Student: Which surface of the target does this nanobody cover, and what are the two starting sequences?

Tutor: The target is the C-terminal domain of a mannose-6-phosphate isomerase type II. The binder lies mostly on its β-strands, on a surface mixing greasy, polar and charged side chains. Structures and outcomes alike are computed, not measured: each effect on binding comes from how a structure prediction model scores the interface.

Student: Here they are, each numbered sequentially along its chain.

Target: MQNLNEEVIRPWGSYYNIQGDNNSGYKVKKLIISTGKRISLQSHKKRSEHWIIIKGTAKIRLGDDYHILNKNQSIYVPCGVLHRIENIGNENVEIIEVQVGSYLGEDDIERFHDDFDRT

Starting binder: QVQLVESGGGLVQAGGSLRLSCAASGSTFSIFTAGWYRQAPGKQREVVATSYSGGITDYADSVKGRFTISRDNDKNTVDLQMNNLKPEDTADYYCRAPFTLGGNVLPPYWGQGTQVTVSS

This is the structural model for those sequences.
């Protein structure tokens, strides 16, 4: 069915697929963001996201708003809203991400700024 | 319903000081990331100061050294101390902040605003 808990390496760190698939209506991931790194500034057309910080200190952008979240804090990312996670601390940031939506493929992404020049 | 209420605006001479206060009404919810914004006539609203969790603050260049954002978690308020005021600081000032419910950061609210007029 799914290859759960397989680490997927990215320039900013890594993530794991925990549960769900592109068409199940939900997907659960664990994100690991290295010190000083951030994911691309992005939005999604067909999903929203829920983030729970389980380790580290993250600076989060939602639209034009910024927040600093620590362990045990959570935030909702509405569908279509620009968002980014940046590790501003001295240890890995670890986040449980729950995606909810009609389509959860990795190709549902618009990137507006990527430190690593990905498309 | 939870509201953010600004107070402390008014008329002041250039070089003077004002202290603005933003308070949450009728709620046990904690103010989280709080910002003070301003909008002068005919201009776009701009961020003036932001108070993040953990005591981290940020300021617009035009107000650094003159304005200080502070919070009182016991009173659930976020204040903006404005010193050495200039006529160009004349604007409507707005508070914007989300609340937290437990560890969950809720969507932010705008306050209704308070007017600051700095005369020469």

Tutor: In the starting model, the binder's Phe32 and Val105 cover target Leu69, and Val105 also reaches Ile75. Binder Tyr52 lies against Tyr66, His67 and Ile68. Thr33 hydrogen-bonds to His67, Ser53 to the backbone of Ile68, and Asn104 to Ser74. Arg96 forms a salt bridge with Asp65, Pro98 touches His67, and the backbones of Gly103 and Val105 pair with that of Ser74. This design is the first incumbent.

Student: The first design carries G103N, in CDR3. What does asparagine do there?

Tutor: It is predicted to strongly destabilize the complex, so the incumbent stays. Gly103 offers only backbone, which bonds to the backbone of target Ser74. With Asn103 the model no longer settles on a reliable arrangement, so no new contacts can be read. Perhaps there is little room for a side chain.

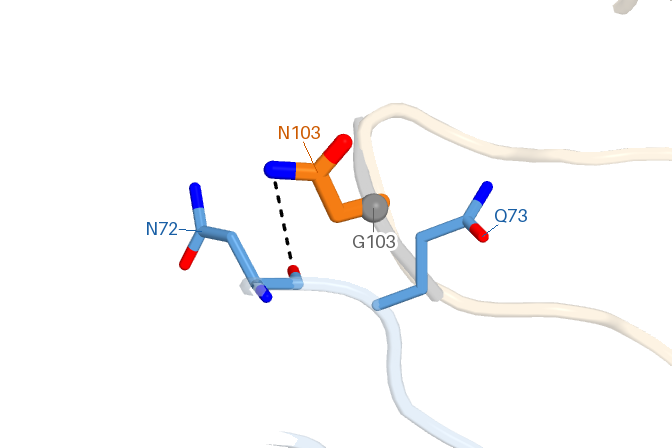
Close-up of G103N, with the old side chain gray, the new one orange, and target residues Asn72 and Gln73 blue. Each close-up shows one of several predicted models, with close polar atoms joined by dashes; the text counts only contacts that most of the models share.

Student: What about the smallest addition, G103A?

Tutor: G103A, too, is predicted to destabilize the complex strongly, and the incumbent is unchanged. The placement is again unreliable, so the fate of the backbone bond to Ser74 is unknown. Alanine adds just a methyl group, which suggests that even a little bulk, or the loss of glycine's flexibility, is costly.

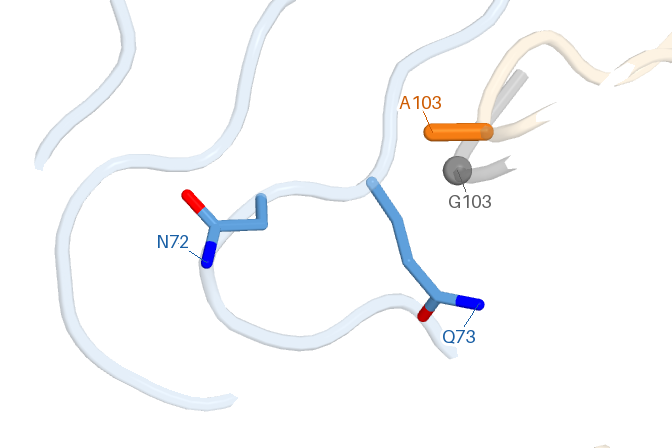
Close-up of G103A beside target residues Asn72 and Gln73.

Student: The next design makes four mutations at once: F32L + Y52W + R96P + V105T. How does it fare?

Tutor: The complex is predicted to be strongly destabilized, and the incumbent holds. Before the change, Phe32 touches target Leu69 and Gln73, Tyr52 covers Tyr66, His67 and Ile68, Arg96 pairs with Asp65, and Val105 sits on Leu69 and Ile75. Afterwards no dependable pose remains. Proline cannot replace arginine's positive charge, but the blame cannot be divided among the four.

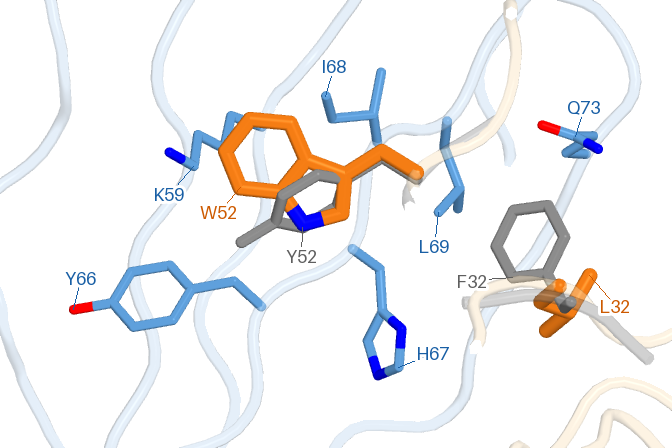
Close-up of F32L and Y52W, laid onto the earlier pose, with target residues Lys59, Tyr66, His67, Ile68, Leu69 and Gln73.

Student: Back to position 103, now with a longer polar side chain: G103Q?

Tutor: This mutation is predicted to be strongly destabilizing, so the incumbent remains the starting design. Glutamine could in principle hydrogen-bond with polar neighbours, but the model finds no trustworthy placement in which to see it. The simplest inference is still that a side chain here is unwelcome.

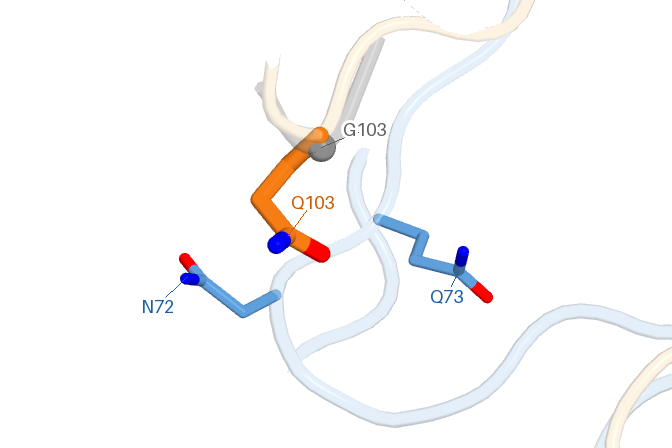
Close-up of G103Q beside target residues Asn72 and Gln73.

Student: D58E, in CDR2, keeps the negative charge and lengthens the side chain. Does that matter?

Tutor: Yes, it is predicted to stabilize the complex, and D58E becomes part of the incumbent. Asp58 has no steady contact with the target, whereas Glu58 forms a salt bridge with target Lys59. The charge is the same, so the extra length probably lets it reach the lysine.

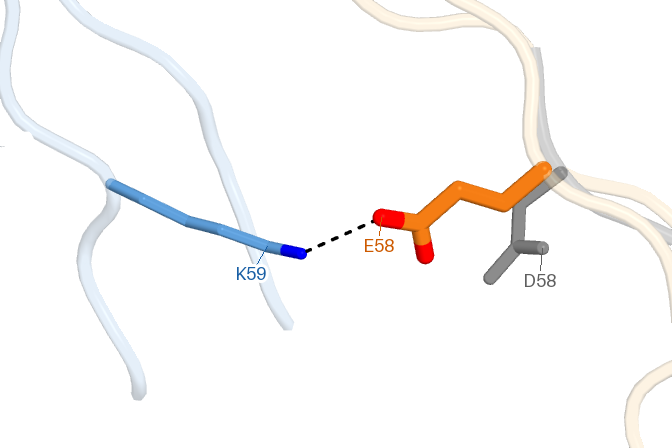
Close-up of D58E beside target residue Lys59.

Student: Next is G54L, also in CDR2. What does leucine find?

Tutor: It is predicted to stabilize the complex, and the incumbent now carries D58E + G54L. Gly54 has no lasting contact, while Leu54 makes light contact with target Thr57, Ile68 and Asn70. Binder Tyr52 also gains a contact with Lys59. A little added greasy surface may help, though such slight contacts explain the gain only weakly.

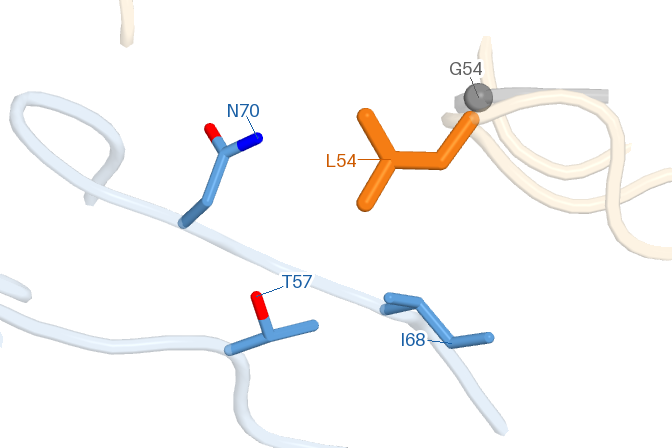
Close-up of G54L beside target residues Thr57, Ile68 and Asn70.

Student: G103N returns, this time on the improved incumbent. Does the new background change the answer?

Tutor: No. The complex is again predicted to be strongly destabilized, and the incumbent stays. This time the pose is readable. Asn103 keeps the backbone bond to target Ser74 and even adds a hydrogen bond to the backbone of Asn72. Yet Thr33 loses its contact with His67, and Tyr52 its contact with Lys59. The local gains apparently do not repay what is disturbed elsewhere.

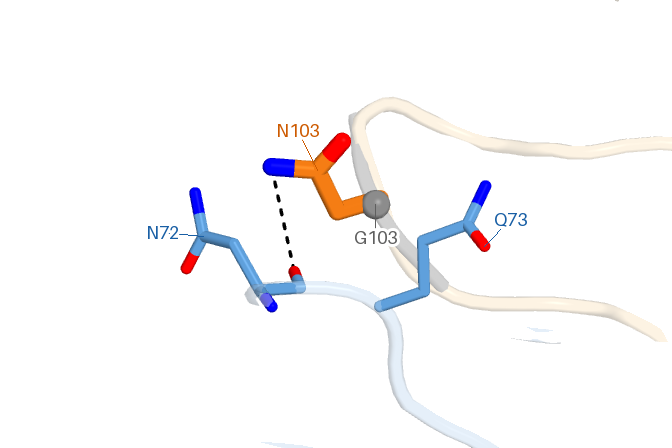
Close-up of G103N on the newer background, beside target residues Asn72 and Gln73.

Student: Next door, N104H swaps one polar side chain for a larger, aromatic one. What happens?

Tutor: N104H is predicted to stabilize the complex and joins the incumbent. Asn104 hydrogen-bonds to target Ser74. His104 keeps that bond, adds one to the backbone of Ser74, and rests against Ile75. Its ring probably helps by offering both polar atoms and a flat surface.

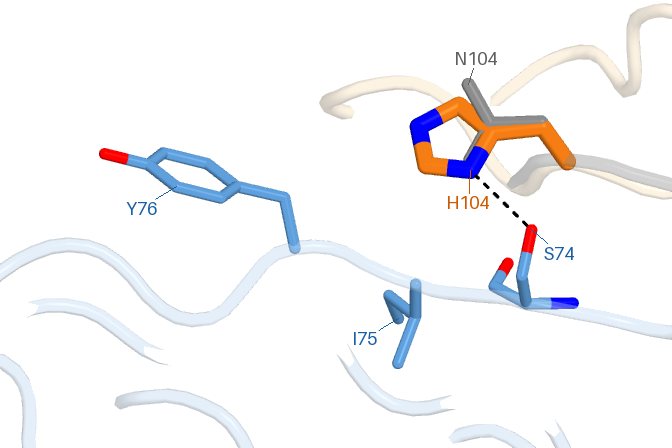
Close-up of N104H beside target residues Ser74, Ile75 and Tyr76.

Student: Now a block of CDR3 changes together: P98A + F99L + T100I + L101R. What does the model say?

Tutor: The set is predicted to stabilize the complex, and all four mutations are carried forward. Ala98 touches target His67 only lightly, where Pro98 had a fuller contact. Ile100 gains a contact with Gln73 that Thr100 lacked, while positions 99 and 101 have no steady contact before or after. Elsewhere, Phe32 gains Ile68 and Val105 gains His67, though Tyr52 loses Lys59. The loop may settle better as a whole, but no single mutation can claim the credit.

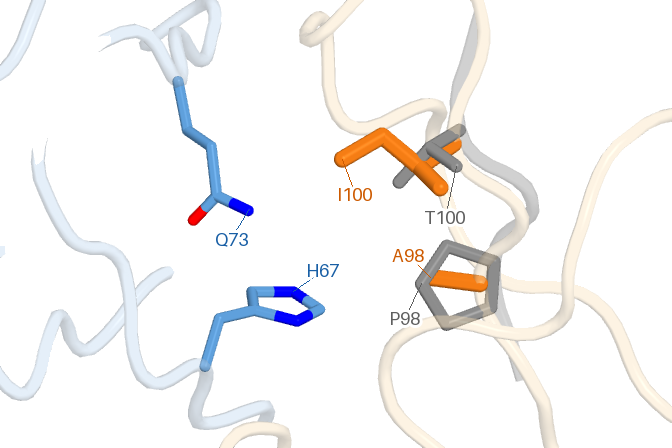
Close-up of P98A and T100I beside target residues His67 and Gln73.

Student: Another four-part design: Y52F + I56L + A98L + P108M. Are these conservative swaps tolerated?

Tutor: Together they are predicted to destabilize the complex strongly, so the incumbent is kept. In it, Tyr52 covers target Tyr66, His67 and Ile68, Ile56 also meets Ile68, Ala98 grazes His67, and Pro108 touches Asp65. The new design yields no reliable pose, so the contacts cannot show which swap does the harm.

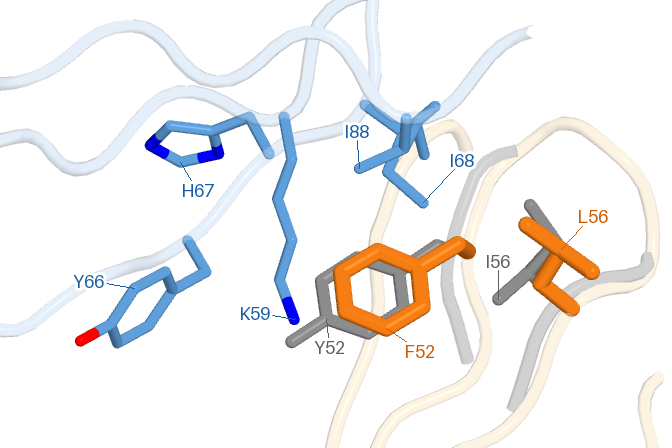
Close-up of Y52F and I56L beside target residues Lys59, Tyr66, His67, Ile68 and Ile88.

Student: T33L, in CDR1, trades a small polar side chain for a greasy one. What follows?

Tutor: A strong destabilization is predicted, and the incumbent stands. Thr33 hydrogen-bonds to target His67; Leu33 cannot, and makes only faint contact with Tyr66 and His67. Tyr52 and Val105 lose their contacts with His67 as well. The likely reason is the lost polar partner for the histidine.

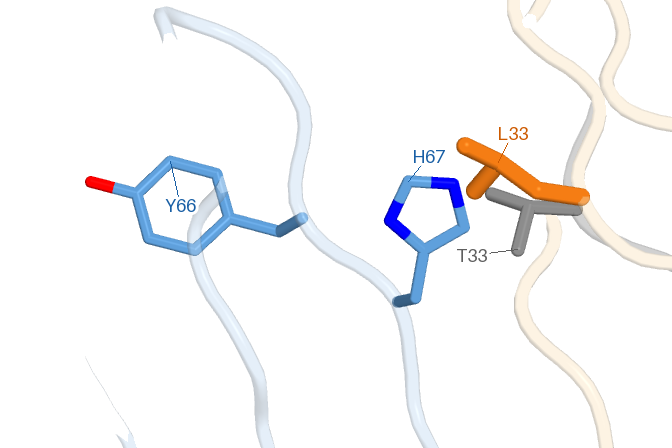
Close-up of T33L beside target residues Tyr66 and His67.

Student: H104L tests whether the histidine's polarity is needed. Is it?

Tutor: Apparently not much: the stability of the complex is predicted to be essentially unchanged, and the incumbent is retained. Leu104 gives up the hydrogen bond to target Ser74 and touches Ser74 and Ile75 only lightly. The contacts alone do not explain why this costs so little.

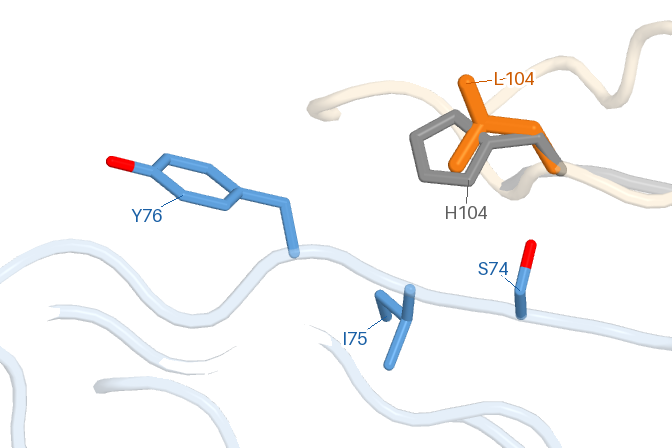
Close-up of H104L beside target residues Ser74, Ile75 and Tyr76.

Student: What of F32G + S53R + R96Y + G103L?

Tutor: This combination is predicted to destabilize the complex strongly, leaving the incumbent in place. Gly32 loses Phe32's contacts with target Ile68, Leu69 and Gln73, and Tyr96 loses the salt bridge to Asp65. Arg53 keeps the bond to the backbone of Ile68 and adds hydrogen bonds to Asn70 and Gln73. Leu103 keeps its backbone bond to Ser74 and touches Asn72 and Gln73. The new contacts evidently don't compensate, but the losses cannot be weighed separately.

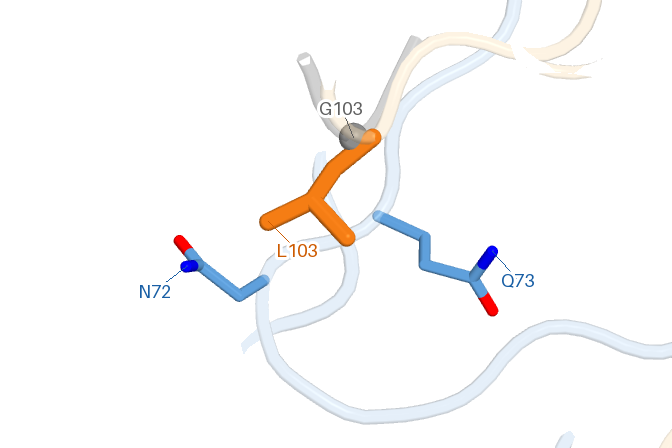
Close-up of G103L beside target residues Asn72 and Gln73.

Student: Could an aromatic ring work at position 33, as in T33F?

Tutor: It is predicted to be strongly destabilizing, and the incumbent remains. Phe33 does touch target Asp65 and His67, but the hydrogen bond to His67 is gone, and Tyr52 and Val105 again lose their contacts with that histidine. As with leucine, a larger greasy group seems a poor substitute for threonine's small, polar one.

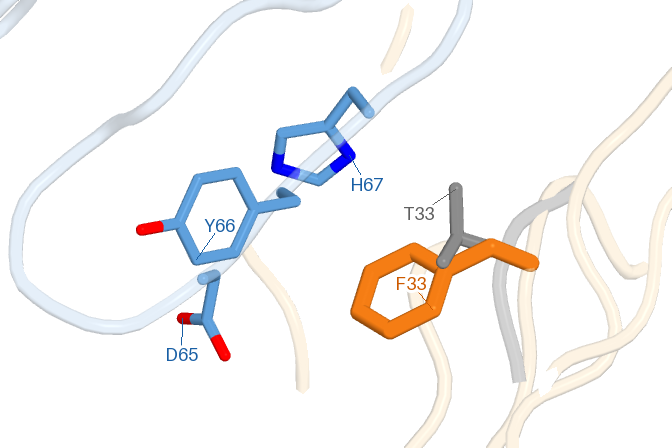
Close-up of T33F beside target residues Asp65, Tyr66 and His67.

Student: V105L adds just one carbon in CDR3. Is that harmless?

Tutor: Not in the prediction, which has it destabilize the complex, though less severely than the changes at position 33. The incumbent stays. Leu105 keeps target His67, Ile75 and the backbone bond to Ser74, but loses Leu69. Valine's more compact shape probably fits better.

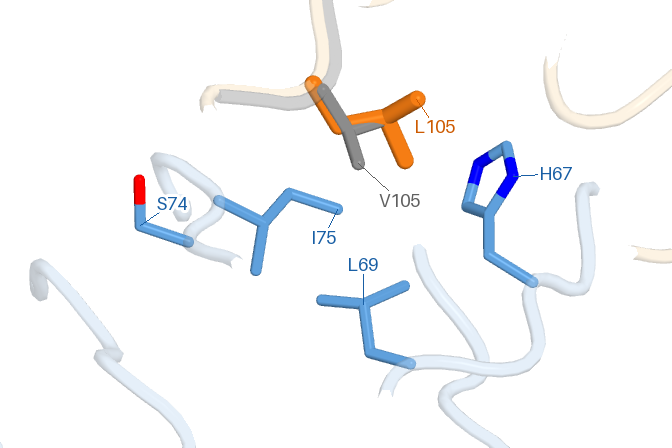
Close-up of V105L beside target residues His67, Leu69, Ser74 and Ile75.

Student: F32M keeps position 32 greasy but removes the ring. How does it do?

Tutor: It is predicted to destabilize the complex, so Phe32 stays in the incumbent. Met32 keeps target Leu69 but loses Ile68 and Gln73, while Tyr52 and Val105 both lose His67. A flexible chain seems to cover this patch less well than a flat ring.

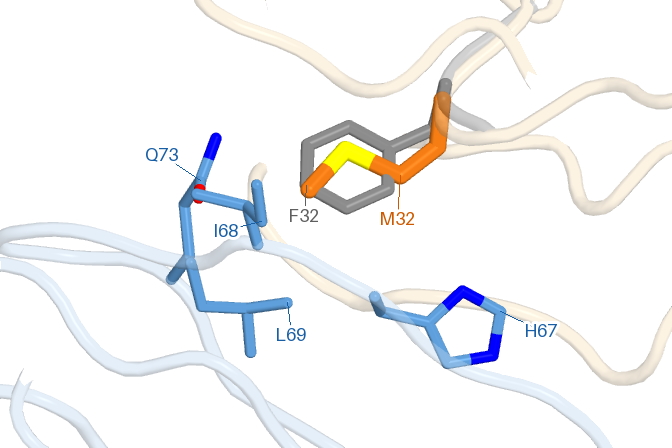
Close-up of F32M beside target residues His67, Ile68, Leu69 and Gln73.

Student: And F32Y, which keeps the ring and adds a hydroxyl?

Tutor: That, too, is predicted to destabilize the complex, and the incumbent is unchanged. Tyr32 gains hydrogen bonds to target Gln73 and the backbone of Ile68, but gives up its greasy contacts with Ile68 and Leu69. Tyr52 loses His67, and Ile100 loses Gln73. The polar hydroxyl probably suits this greasy spot poorly.

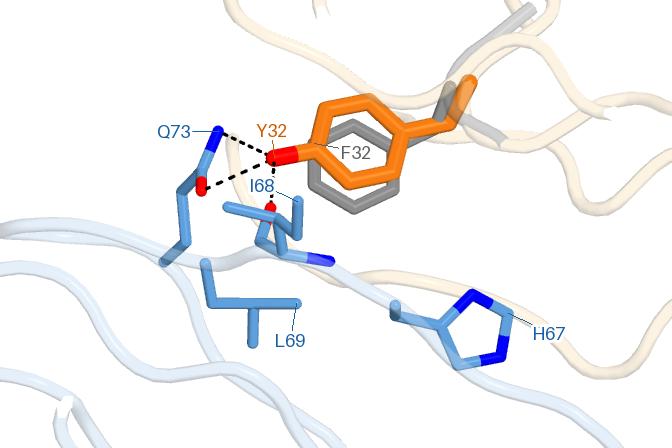
Close-up of F32Y beside target residues His67, Ile68, Leu69 and Gln73.

Student: Next, T33V + L54F + E58D + P108L. What is the result?

Tutor: A strongly destabilized complex is predicted, and the incumbent holds. It has Thr33 bonded to target His67, Leu54 lightly touching Thr57, Ile68 and Asn70, Glu58 paired with Lys59, and Pro108 against Asp65. No reliable pose survives the change. Valine cannot make threonine's side-chain hydrogen bond, but the four effects remain tangled.

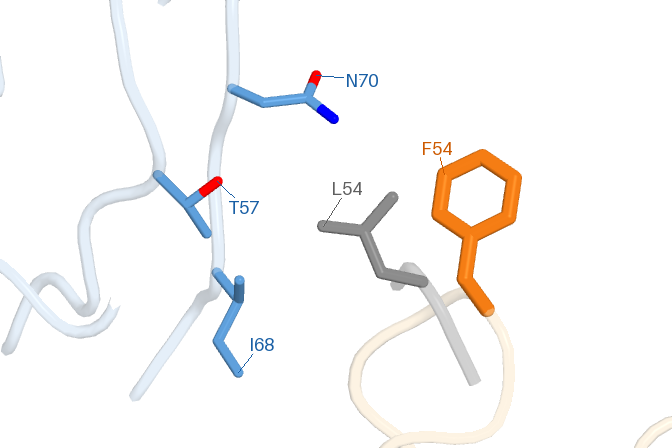
Close-up of L54F, laid onto the earlier pose, with target residues Thr57, Ile68 and Asn70.

Student: L54G restores the original glycine in the present background. Does it undo anything?

Tutor: Hardly: the complex is predicted to be about as stable as before, and the incumbent keeps Leu54. Gly54 loses the light contacts with target Thr57, Ile68 and Asn70, which seem to matter little here. Leucine's earlier benefit may therefore depend on the background.

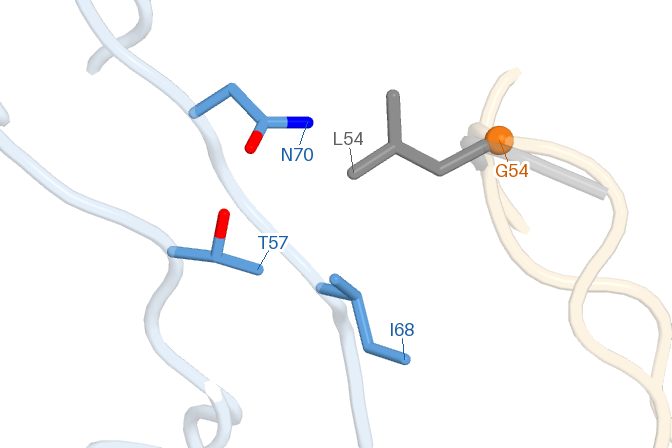
Close-up of L54G beside target residues Thr57, Ile68 and Asn70.

Student: Which design is the overall best, then?

Tutor: The incumbent with G54L + D58E + P98A + F99L + T100I + L101R + N104H, which is predicted to be far more stable in complex than the start.

Final binder: QVQLVESGGGLVQAGGSLRLSCAASGSTFSIFTAGWYRQAPGKQREVVATSYSLGITEYADSVKGRFTISRDNDKNTVDLQMNNLKPEDTADYYCRAALIRGGHVLPPYWGQGTQVTVSS

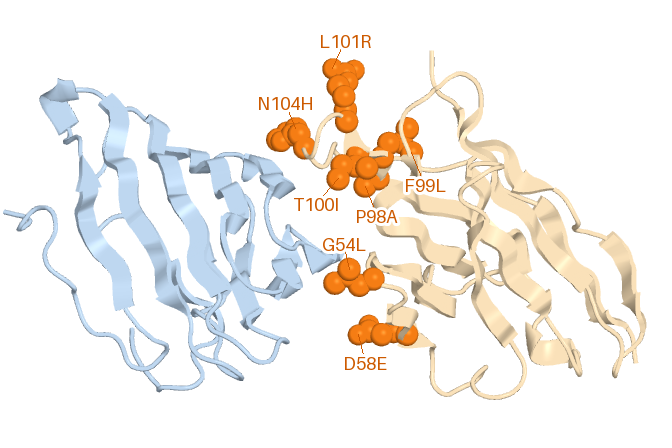
The whole final complex, target pale blue and binder pale orange, with the side chains that differ from the start as orange spheres.

Student: What does this target want from a binder?

Tutor: The predictions favor a flat, greasy ring at 32, against target Ile68 and Leu69: phenylalanine outdoes methionine and tyrosine. At 33 they favor a small polar side chain that bonds to His67; leucine and phenylalanine both fare badly. Position 103 should stay glycine, since every side chain tried there scores far worse, though leucine was tested only in a group. Valine suits 105, beside Leu69 and Ile75, better than leucine.

Charge should be matched: glutamate at 58 reaches Lys59, where aspartate does not. Arg96 faces Asp65 and is worth keeping, though its replacements came only alongside other mutations. The same doubt covers Tyr52, Ile56 and Pro108. Position 104 is more forgiving: histidine improves on asparagine, yet leucine does about as well. Leucine at 54 is optional, and the gain from 98 to 101 belongs to the group.

Above all, avoid bulk at 103, greasy replacements at 33, and trading the contacts around His67 and Leu69 for new hydrogen bonds nearby.